# Shaping an antibody interface against ribosomal protein bS16

Our target is bS16, a protein of the small ribosomal subunit in bacteria. Its site combines strand and loop surfaces with short stretches of helix, mixing aromatic and charged side chains. The binder is an antibody Fv.

Target sequence: MTVIRLTRMGRNKKPFYRIVVTDSRKRRDSGWIESIGYFNPVVEPKVLKIDEERYNYWLSVGAKPSEKVKKLASK

Starting design: VH: EVQLVESGGGLVQPGRSLRLSCAASGFTVESYDTHWARQVPGKGLEWVSGIFFNVEYIEYADSVKGRFAMSRDNAKNSLYLEMNSLRTEDTALYYCAKIPLYVGPYSRDDRDVWGQGTTVTVSS VL: DIQMTQSPSSLSASVGDRVTITCRASQSIYSELSWYQQKPGKAPKLLINSANKRQSGVPPWFSGSGSGTDFTLTISSLQPEDFATYYCQQHGMLPWTFGQGTKVEIK

Predicted structure:
Amino acid sequence: MTVIRLTRMGRNKKPFYRIVVTDSRKRRDSGWIESIGYFNPVVEPKVLKIDEERYNYWLSVGAKPSEKVKKLASK
Amino acid sequence: EVQLVESGGGLVQPGRSLRLSCAASGFTVESYDTHWARQVPGKGLEWVSGIFFNVEYIEYADSVKGRFAMSRDNAKNSLYLEMNSLRTEDTALYYCAKIPLYVGPYSRDDRDVWGQGTTVTVSS
Amino acid sequence: DIQMTQSPSSLSASVGDRVTITCRASQSIYSELSWYQQKPGKAPKLLINSANKRQSGVPPWFSGSGSGTDFTLTISSLQPEDFATYYCQQHGMLPWTFGQGTKVEIK
């Protein structure tokens, strides 16, 4: 099953996230298929960027966003 | 054709400043992770700074943080590296690079792109 | 910062040899590791992303393996065009860092 989730890439104690498509049956350390965005929670206002075309494509082929990604992507 | 072309290198004295440019063609710099890296002739690669896909988030190697400032000009489709308070250990060939967003099948471009580099020599 | 240690620093090999280069991270980077090839006078070229994902145009005799802290680049049958310097790079935690490189020379 393919999922869309956050993966941390920031410095220690300075979170910065990549939004990635990956296989949910793999351990987190098996890597990801595509990077489709970023989330910076430590600035105000928080910065979110998602490639909408890629996000919608992956949804259309059955990828499941995590609850966090779902919440971030909703308007 | 996808290209990156660095310019602005030269010989400068310690303590001075220099501005490097990286002009892109064939792709939009805002849409990709882009980096500066450097290499002393005959030595290894060192990551210098990066700016990430569609965000105003910029990070630096600890060796240059506070002295160098990276920027992206989306209208000119270019990257810049302002190098201040230059030191002799900053002497290197400086590359800019585009990193692919894709690590799998060929449905999207998965290739990196690097320029030819521009040389910075810091000498008293 | 995460330190990346490559081994060996250099090696001599003949065409057709199997070559193994290792890279160790000072802390876990999961699979966030890339392998680059650099020939003299040229810019680096990405071979392997995410520890084991061979990029388009990269010959099938290159492969990557590992996760966590220990990673391997394998050249199963060295070709004349593969004499070069190889670098690992971690991209799991900023600042990103390269290994010191492994020079593969003709014997």

Numbering runs sequentially along each chain, rather than by an antibody scheme. Binder residues are labelled heavy-chain or light-chain; all others belong to the target. Every structure and outcome here is a model's prediction, and experiments might disagree.

At the outset, heavy-chain CDR-H2 covers target F16 and Y38, CDR-H3 follows the strand around S35, and the light chain reaches M9 and the stretch from R28 to W32. We build each variant on the best design so far, the reference, and compare the two.

## 1. Heavy-chain positions 33, 52 and 104

We begin with heavy-chain D to E at position 33, F to W at position 52 and G to N at position 104. Predicted affinity is far lower, and the starting design remains the reference.

In the reference, heavy-chain D33 forms a salt bridge with target R18 and a hydrogen bond to Y38, while heavy-chain F52 rests against M9, F16 and Y38. Heavy-chain G104 makes no lasting contact. The variant cannot be placed reliably. All three side chains grow, so crowding is plausible, but we cannot single one out.

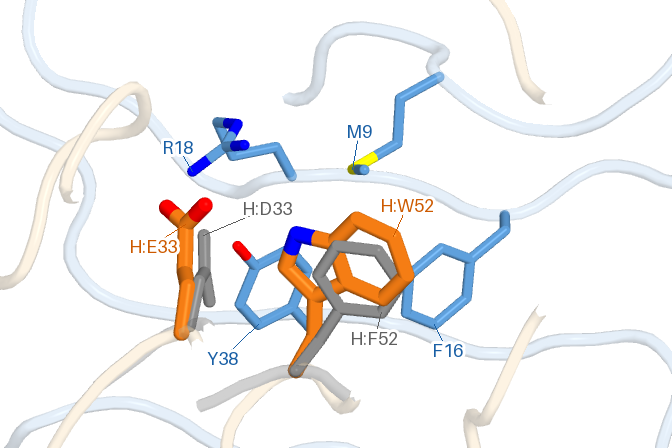
Heavy-chain F to W at position 52 and D to E at position 33, overlaid on the earlier pose near target M9, F16, R18 and Y38, with old side chains gray, new ones orange and target residues blue. Dashes in these pictures mark polar contacts in a single prediction; a bond that most other predictions lack is treated as absent in the text.

## 2. Heavy-chain position 57

Next comes heavy-chain Y to E at position 57, in CDR-H2. This variant is far inferior by the score, and we drop it.

The tyrosine lies against target F16; with glutamate, the model finds no dependable binding arrangement. Since this is the only mutation, we can infer that a small charged group is a poor substitute for a ring beside that phenylalanine.

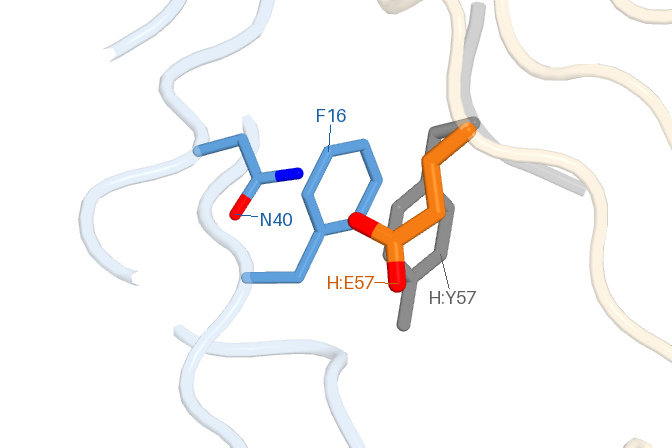
Heavy-chain Y to E at position 57, overlaid on the earlier pose near target F16 and N40.

## 3. Heavy-chain position 102

Now take heavy-chain Y to F at position 102, in CDR-H3. Predicted affinity is higher, and this becomes the reference.

The tyrosine contacts target E34 and hydrogen-bonds to R54. Without the hydroxyl, the ring lies along S35, I36 and G37, and the whole pose shifts. Heavy-chain V55 gains contact with F16 and a backbone hydrogen bond to N40, while heavy-chain D33 loses its salt bridge to R18. Giving up a polar bond apparently allows a better overall fit.

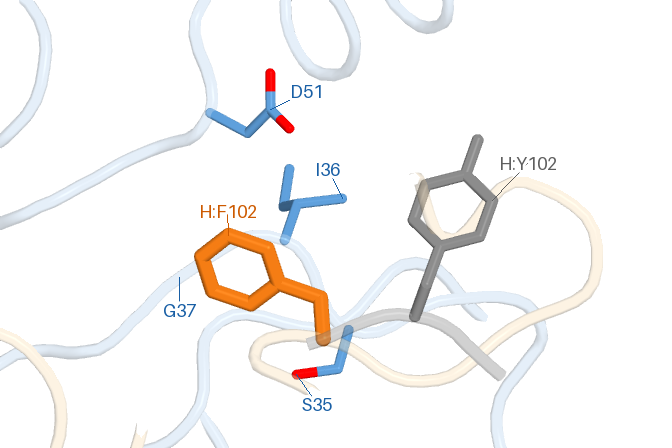
Heavy-chain Y to F at position 102, with the old binder overlaid on the new pose near target S35, I36, G37 and D51.

## 4. Heavy-chain positions 54 and 102, light-chain position 92

We combine heavy-chain N to V at position 54 and F to H at position 102 with light-chain G to I at position 92. By the score, the result is much inferior and is set aside.

Heavy-chain N54 only grazes target V47 and K49, and light-chain G92 is just within reach of R8, M9 and R18. The variant's placement is uncertain. Histidine may be too polar for the surface from S35 to G37, or isoleucine too bulky for the glycine's space.

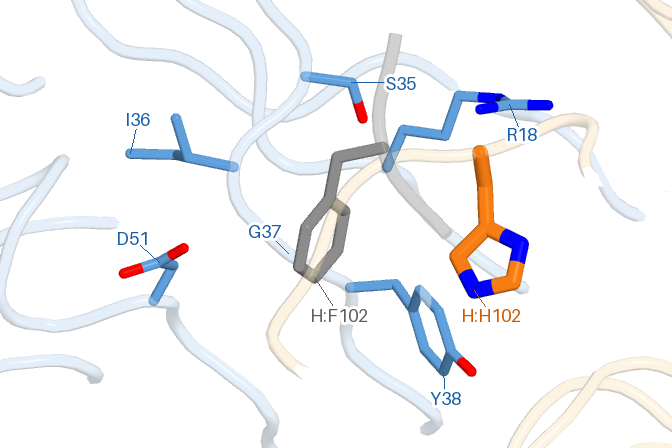
Heavy-chain F to H at position 102, near target R18, S35, I36, G37 and Y38.

## 5. Heavy-chain position 103, light-chain position 94

Here we have heavy-chain V to M at position 103 and light-chain L to Y at position 94. Predicted affinity is much lower, so the reference stands.

Heavy-chain V103 touches target W32 and pairs backbone to backbone with S35. Light-chain L94 pairs likewise with M9 and nestles against it. No trustworthy complex emerges for the variant, perhaps because larger side chains disturb these close backbone approaches.

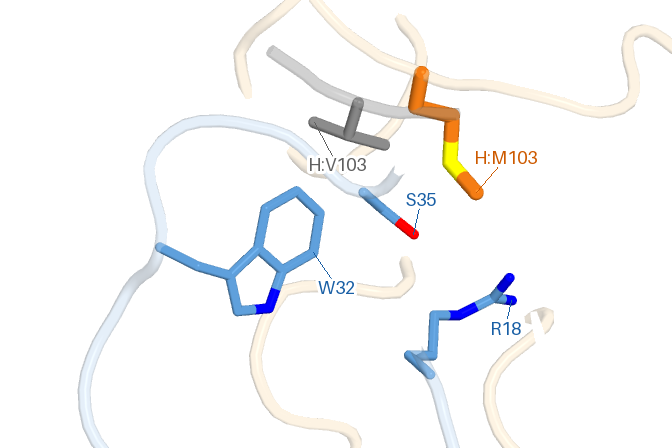
Heavy-chain V to M at position 103, near target R18, W32 and S35.

## 6. Heavy-chain positions 53, 56 and 101

Consider heavy-chain F to Y at position 53, E to I at position 56 and L to V at position 101. Predicted affinity is essentially unchanged, and we keep the reference.

Either ring at heavy-chain position 53 meets target Y38 and K49, and heavy-chain position 101 still just brushes Y38. Heavy-chain position 56 bonds to N40 through its backbone, which may explain why such a different side chain is tolerated.

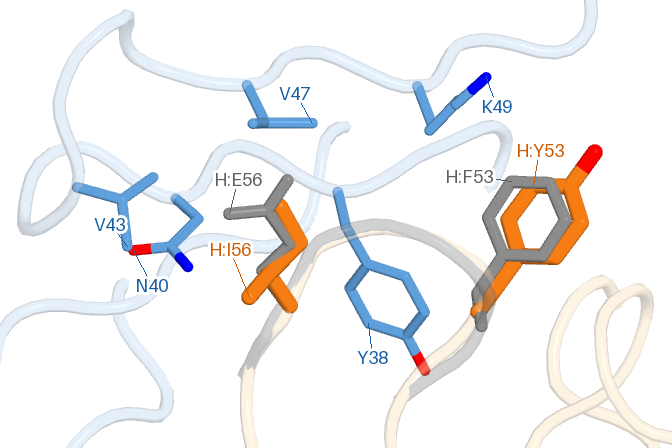
Heavy-chain E to I at position 56 and F to Y at position 53, near target Y38, N40, V47 and K49.

## 7. Heavy-chain positions 53 and 57

Heavy-chain F to Y at position 53 now accompanies heavy-chain Y to V at position 57. The pair is inferior by the score and is not retained.

In the current pose, heavy-chain Y57 hydrogen-bonds to the backbone of target K14 and touches K14, F16, N40 and V42. Valine keeps only F16. Heavy-chain position 53 loses Y38, as do heavy-chain D33 and F52. Because tyrosine at heavy-chain position 53 is tolerated in variant 6, valine is the likelier cause, though it is not tested alone.

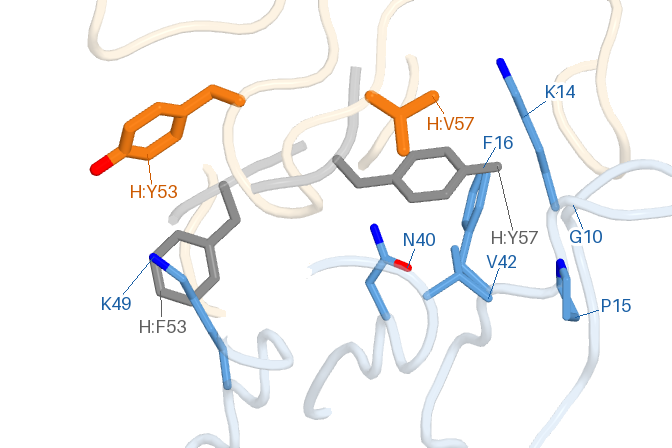
Heavy-chain Y to V at position 57 and F to Y at position 53, near target K14, F16, N40, V42 and K49.

## 8. Heavy-chain position 58, light-chain position 91

With heavy-chain I to V at position 58 and light-chain H to A at position 91, predicted affinity is lower. Neither mutation goes forward.

Both positions keep their backbone hydrogen bonds, to target K14 and R18 respectively. Alanine, however, cannot make the histidine's side-chain bond to R18, and light-chain Y30 also loses contact with R28. These losses may contribute, but the two mutations are not separated.

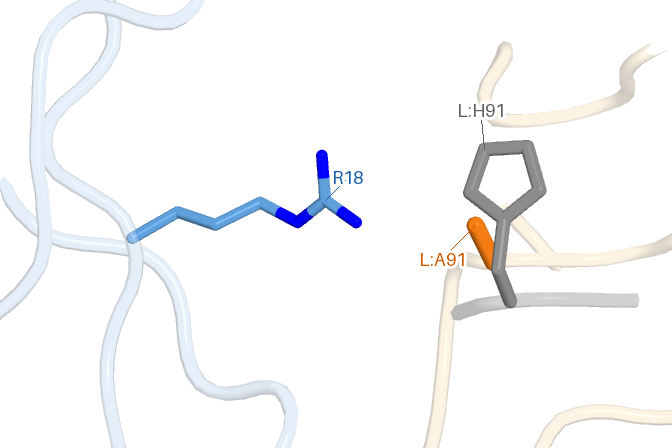
Light-chain H to A at position 91, beside target R18.

## 9. Light-chain positions 28 and 94

We turn to light-chain S to R at position 28 and L to F at position 94. This variant is inferior by the score, by a wide margin, and we discard it.

Light-chain S28 sits at the fringe of target D29, while light-chain L94 fits against M9. The model cannot settle on a placement for the variant. As in variant 5, an aromatic ring replaces that leucine, suggesting limited room, although each case includes another mutation.

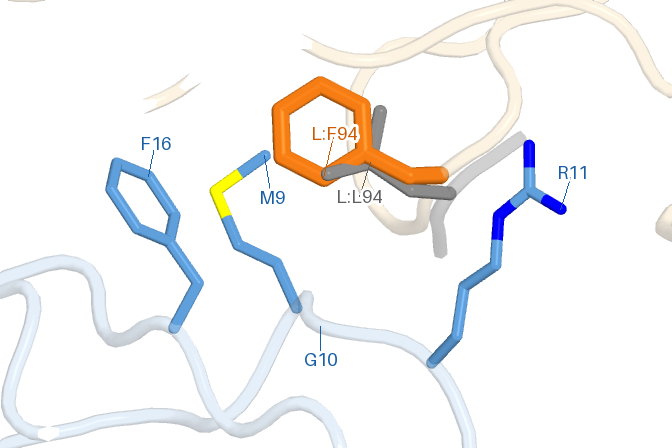
Light-chain L to F at position 94, near target M9, G10, R11 and F16.

## 10. Light-chain positions 31 and 32

In CDR-L1, we make light-chain S to N at position 31 and E to Q at position 32. The variant is superior by the score, and both mutations enter the reference.

Asparagine rests against target G31, where serine bonded to the backbone. Glutamine stays against W32 but gives up glutamate's hydrogen bond to it and the salt bridge to R18. Heavy-chain F52 trades Y38 for M9. These contacts do not readily explain the gain; perhaps a neutral amide is cheaper to bury beside tryptophan.

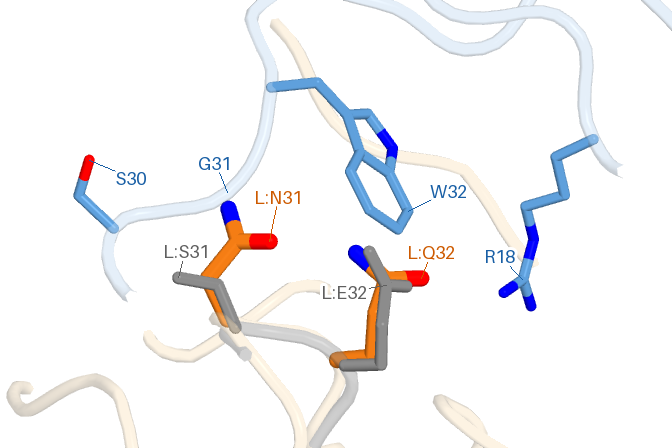
Light-chain S to N at position 31 and E to Q at position 32, near target R18, S30, G31 and W32.

## 11. Heavy-chain positions 33, 57 and 106

This variant carries heavy-chain D to N at position 33, Y to R at position 57 and Y to F at position 106. Its predicted affinity is far lower, leaving the reference in place.

Heavy-chain D33 hydrogen-bonds to target Y38 and heavy-chain Y106 leans on R54, but the variant has no reliable pose for comparison. Arginine removes the ring beside F16 and brings positive charge near K14, making it a plausible suspect among the three.

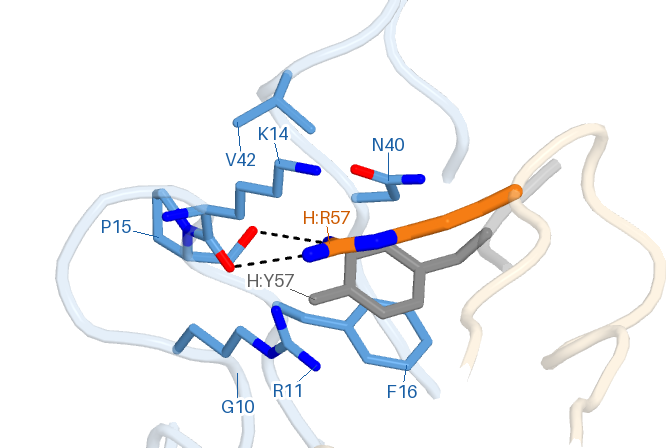
Heavy-chain Y to R at position 57, near target R11, K14, F16, N40 and V42.

## 12. Light-chain position 30

On its own, light-chain Y to V at position 30 is far inferior by the score. We keep the tyrosine.

The tyrosine spans target R28, D29 and W32. Valine holds D29 and W32 and picks up G31, but loses R28. Aromatic rings pair well with arginine, so the missing reach and flat surface probably matter, though the contact changes look modest for so large a drop.

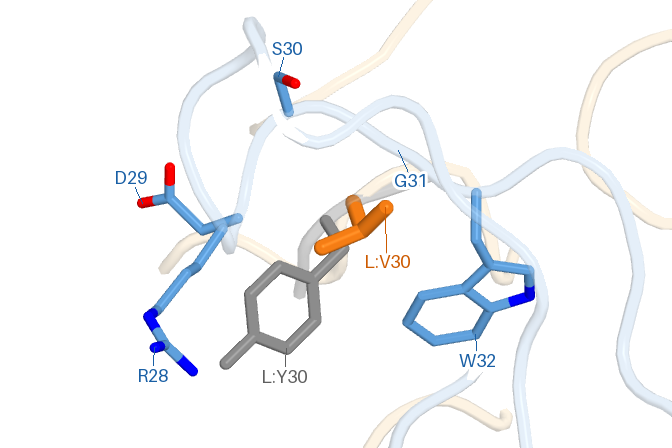
Light-chain Y to V at position 30, beside target R28 through W32.

## 13. Heavy-chain positions 29, 53 and 103

Now we try heavy-chain V to L at position 29, F to Q at position 53 and V to S at position 103. Predicted affinity is higher, and all three join the reference.

Heavy-chain position 29 has no stable target contact either way. Glutamine keeps target Y38 but releases K49. Serine loses the backbone pairing with S35 and only skims I33 and E34. Meanwhile, heavy-chain F52 regains Y38 and heavy-chain E56 reaches V47. CDR-H2 may be seating better, but no single mutation can take the credit.

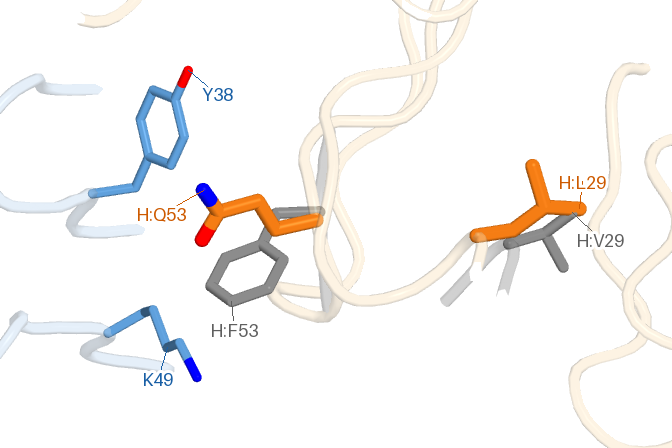
Heavy-chain F to Q at position 53 and V to L at position 29, with target Y38 and K49.

## 14. Heavy-chain positions 33 and 52, light-chain position 28

Take heavy-chain D to T at position 33 and F to V at position 52, plus light-chain S to P at position 28. Predicted affinity is substantially lower, and we move on without them.

Threonine loses aspartate's hydrogen bond to target Y38. Valine touches F16 and Y38 but no longer reaches M9, and proline drops serine's hydrogen bond to D29. Light-chain D1 gains a salt bridge to R11, which apparently cannot offset the combined losses.

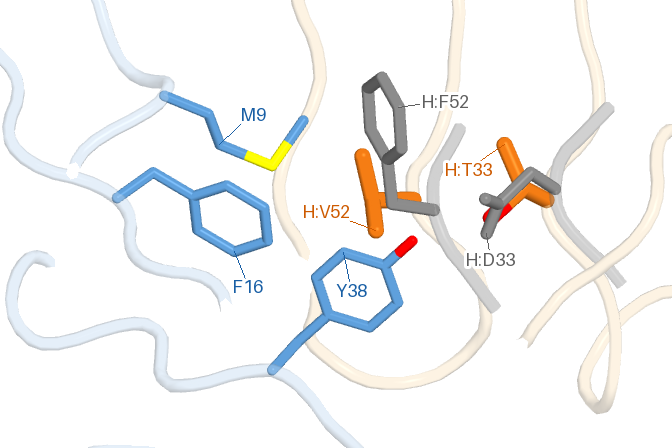
Heavy-chain F to V at position 52 and D to T at position 33, near target M9, F16 and Y38.

## 15. Light-chain positions 52 and 93

Light-chain N to S at position 52 and M to R at position 93 leave us about level by the score. The reference stays.

Neither residue at light-chain position 52 consistently meets the target. Arginine preserves methionine's contact with target M9 and adds a hydrogen bond to the G10 backbone, but it sits near positively charged R8. Light-chain G92 also loses its bond to R18, so gains and costs may cancel.

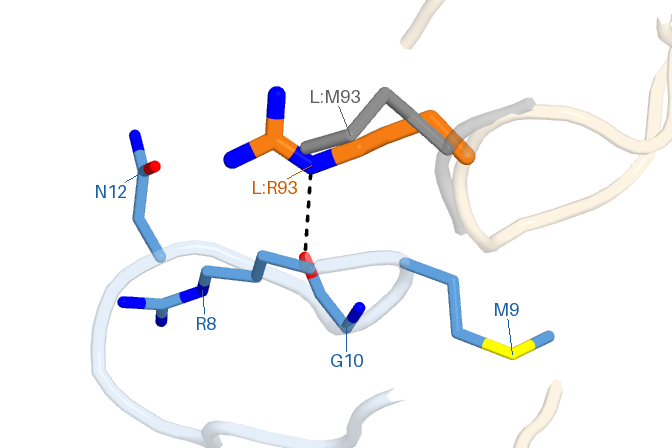
Light-chain M to R at position 93, near target R8, M9, G10 and N12.

## 16. Light-chain position 30

We revisit light-chain Y to V at position 30 on the updated reference. Predicted affinity is lower, and the tyrosine stays.

Valine keeps target G31 and W32 and adds D29, but again loses R28. Light-chain S28 and G68 both lose hydrogen bonds to D29, suggesting that the ring also helps position its neighbours.

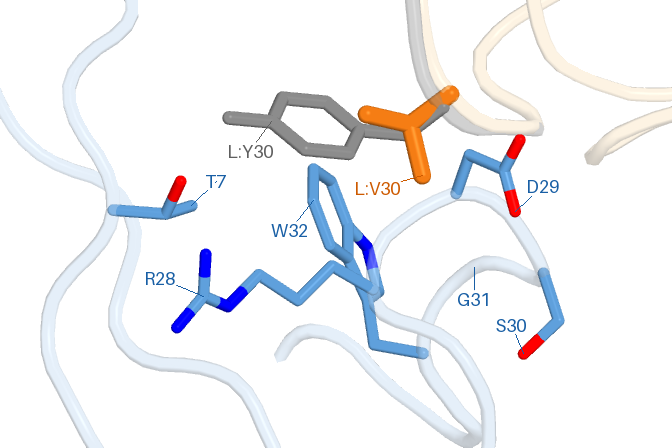
Light-chain Y to V at position 30, with target T7 and R28 through W32.

## 17. Heavy-chain position 57, light-chain positions 30 and 92

Here heavy-chain Y to T at position 57 joins light-chain Y to K at position 30 and G to M at position 92. The combination is greatly inferior by the score and is left behind.

It removes the rings beside target F16 and R28, and adds bulk where the glycine backbone bonds to R18. No credible pose results. Lysine might also repel R28, but we cannot divide the blame.

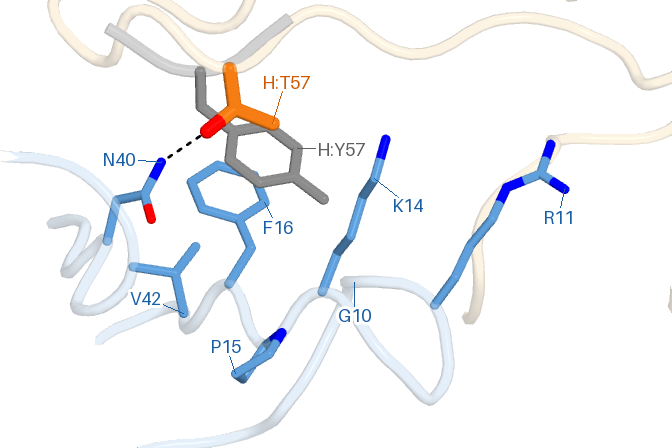
Heavy-chain Y to T at position 57, near target K14, F16, N40 and V42.

## 18. Heavy-chain position 106

With heavy-chain Y to S at position 106, in CDR-H3, predicted affinity is about the same. We retain the reference.

The tyrosine's contact with target R54 disappears, and serine finds no regular partner. Heavy-chain E59 gains a salt bridge to K14. Either that compensates, or the R54 contact contributes little.

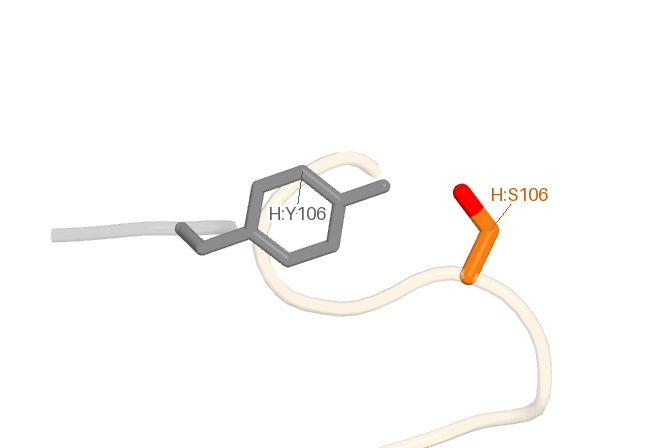
Heavy-chain Y to S at position 106, with the old binder overlaid on the new pose and no target residue close enough to draw.

## What this target wants from a binder

The best design is variant 13, which also carries the mutations of variants 3 and 10. It is far superior to the start by the score, with a confidently predicted interface.

Final design: VH: EVQLVESGGGLVQPGRSLRLSCAASGFTLESYDTHWARQVPGKGLEWVSGIFQNVEYIEYADSVKGRFAMSRDNAKNSLYLEMNSLRTEDTALYYCAKIPLFSGPYSRDDRDVWGQGTTVTVSS VL: DIQMTQSPSSLSASVGDRVTITCRASQSIYNQLSWYQQKPGKAPKLLINSANKRQSGVPPWFSGSGSGTDFTLTISSLQPEDFATYYCQQHGMLPWTFGQGTKVEIK

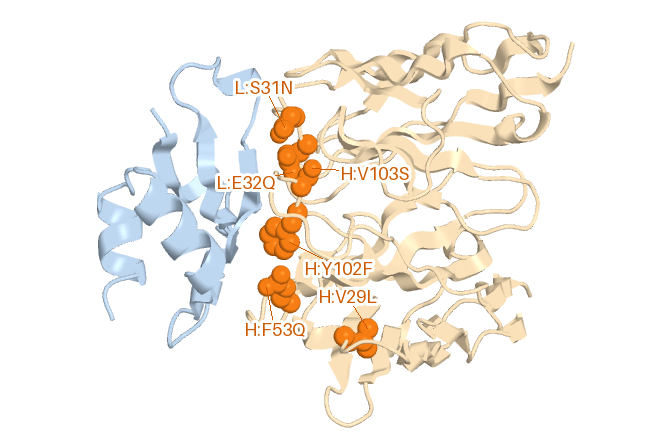
The whole final complex, with the target pale blue, the binder pale orange and side chains that differ from the start as orange spheres.

The predictions most clearly favor three aromatic residues, each supported by a single mutation: heavy-chain Y57 against target F16 and K14, light-chain Y30 across R28 and W32, and heavy-chain F102, without a hydroxyl, beside S35.

Evidence from combined mutations is less direct. It favors keeping heavy-chain D33 to bond with Y38, heavy-chain F52 to span M9, F16 and Y38, light-chain H91 and a small G92 near R18, and an aliphatic light-chain L94 against M9. Neutral amides suit light-chain positions 31 and 32 beside G31 and W32, and heavy-chain L29, Q53 and S103 are favored as a set. Heavy-chain E59 and D62 supply negative charge to R11, though neither is tested. Heavy-chain positions 56 and 106 and light-chain position 93 appear more permissive.

The predictions argue against replacing the two anchoring tyrosines with small or charged residues, and against adding bulk where the backbones approach closely. On this surface, they favor a good overall fit even at the cost of a salt bridge or hydrogen bond.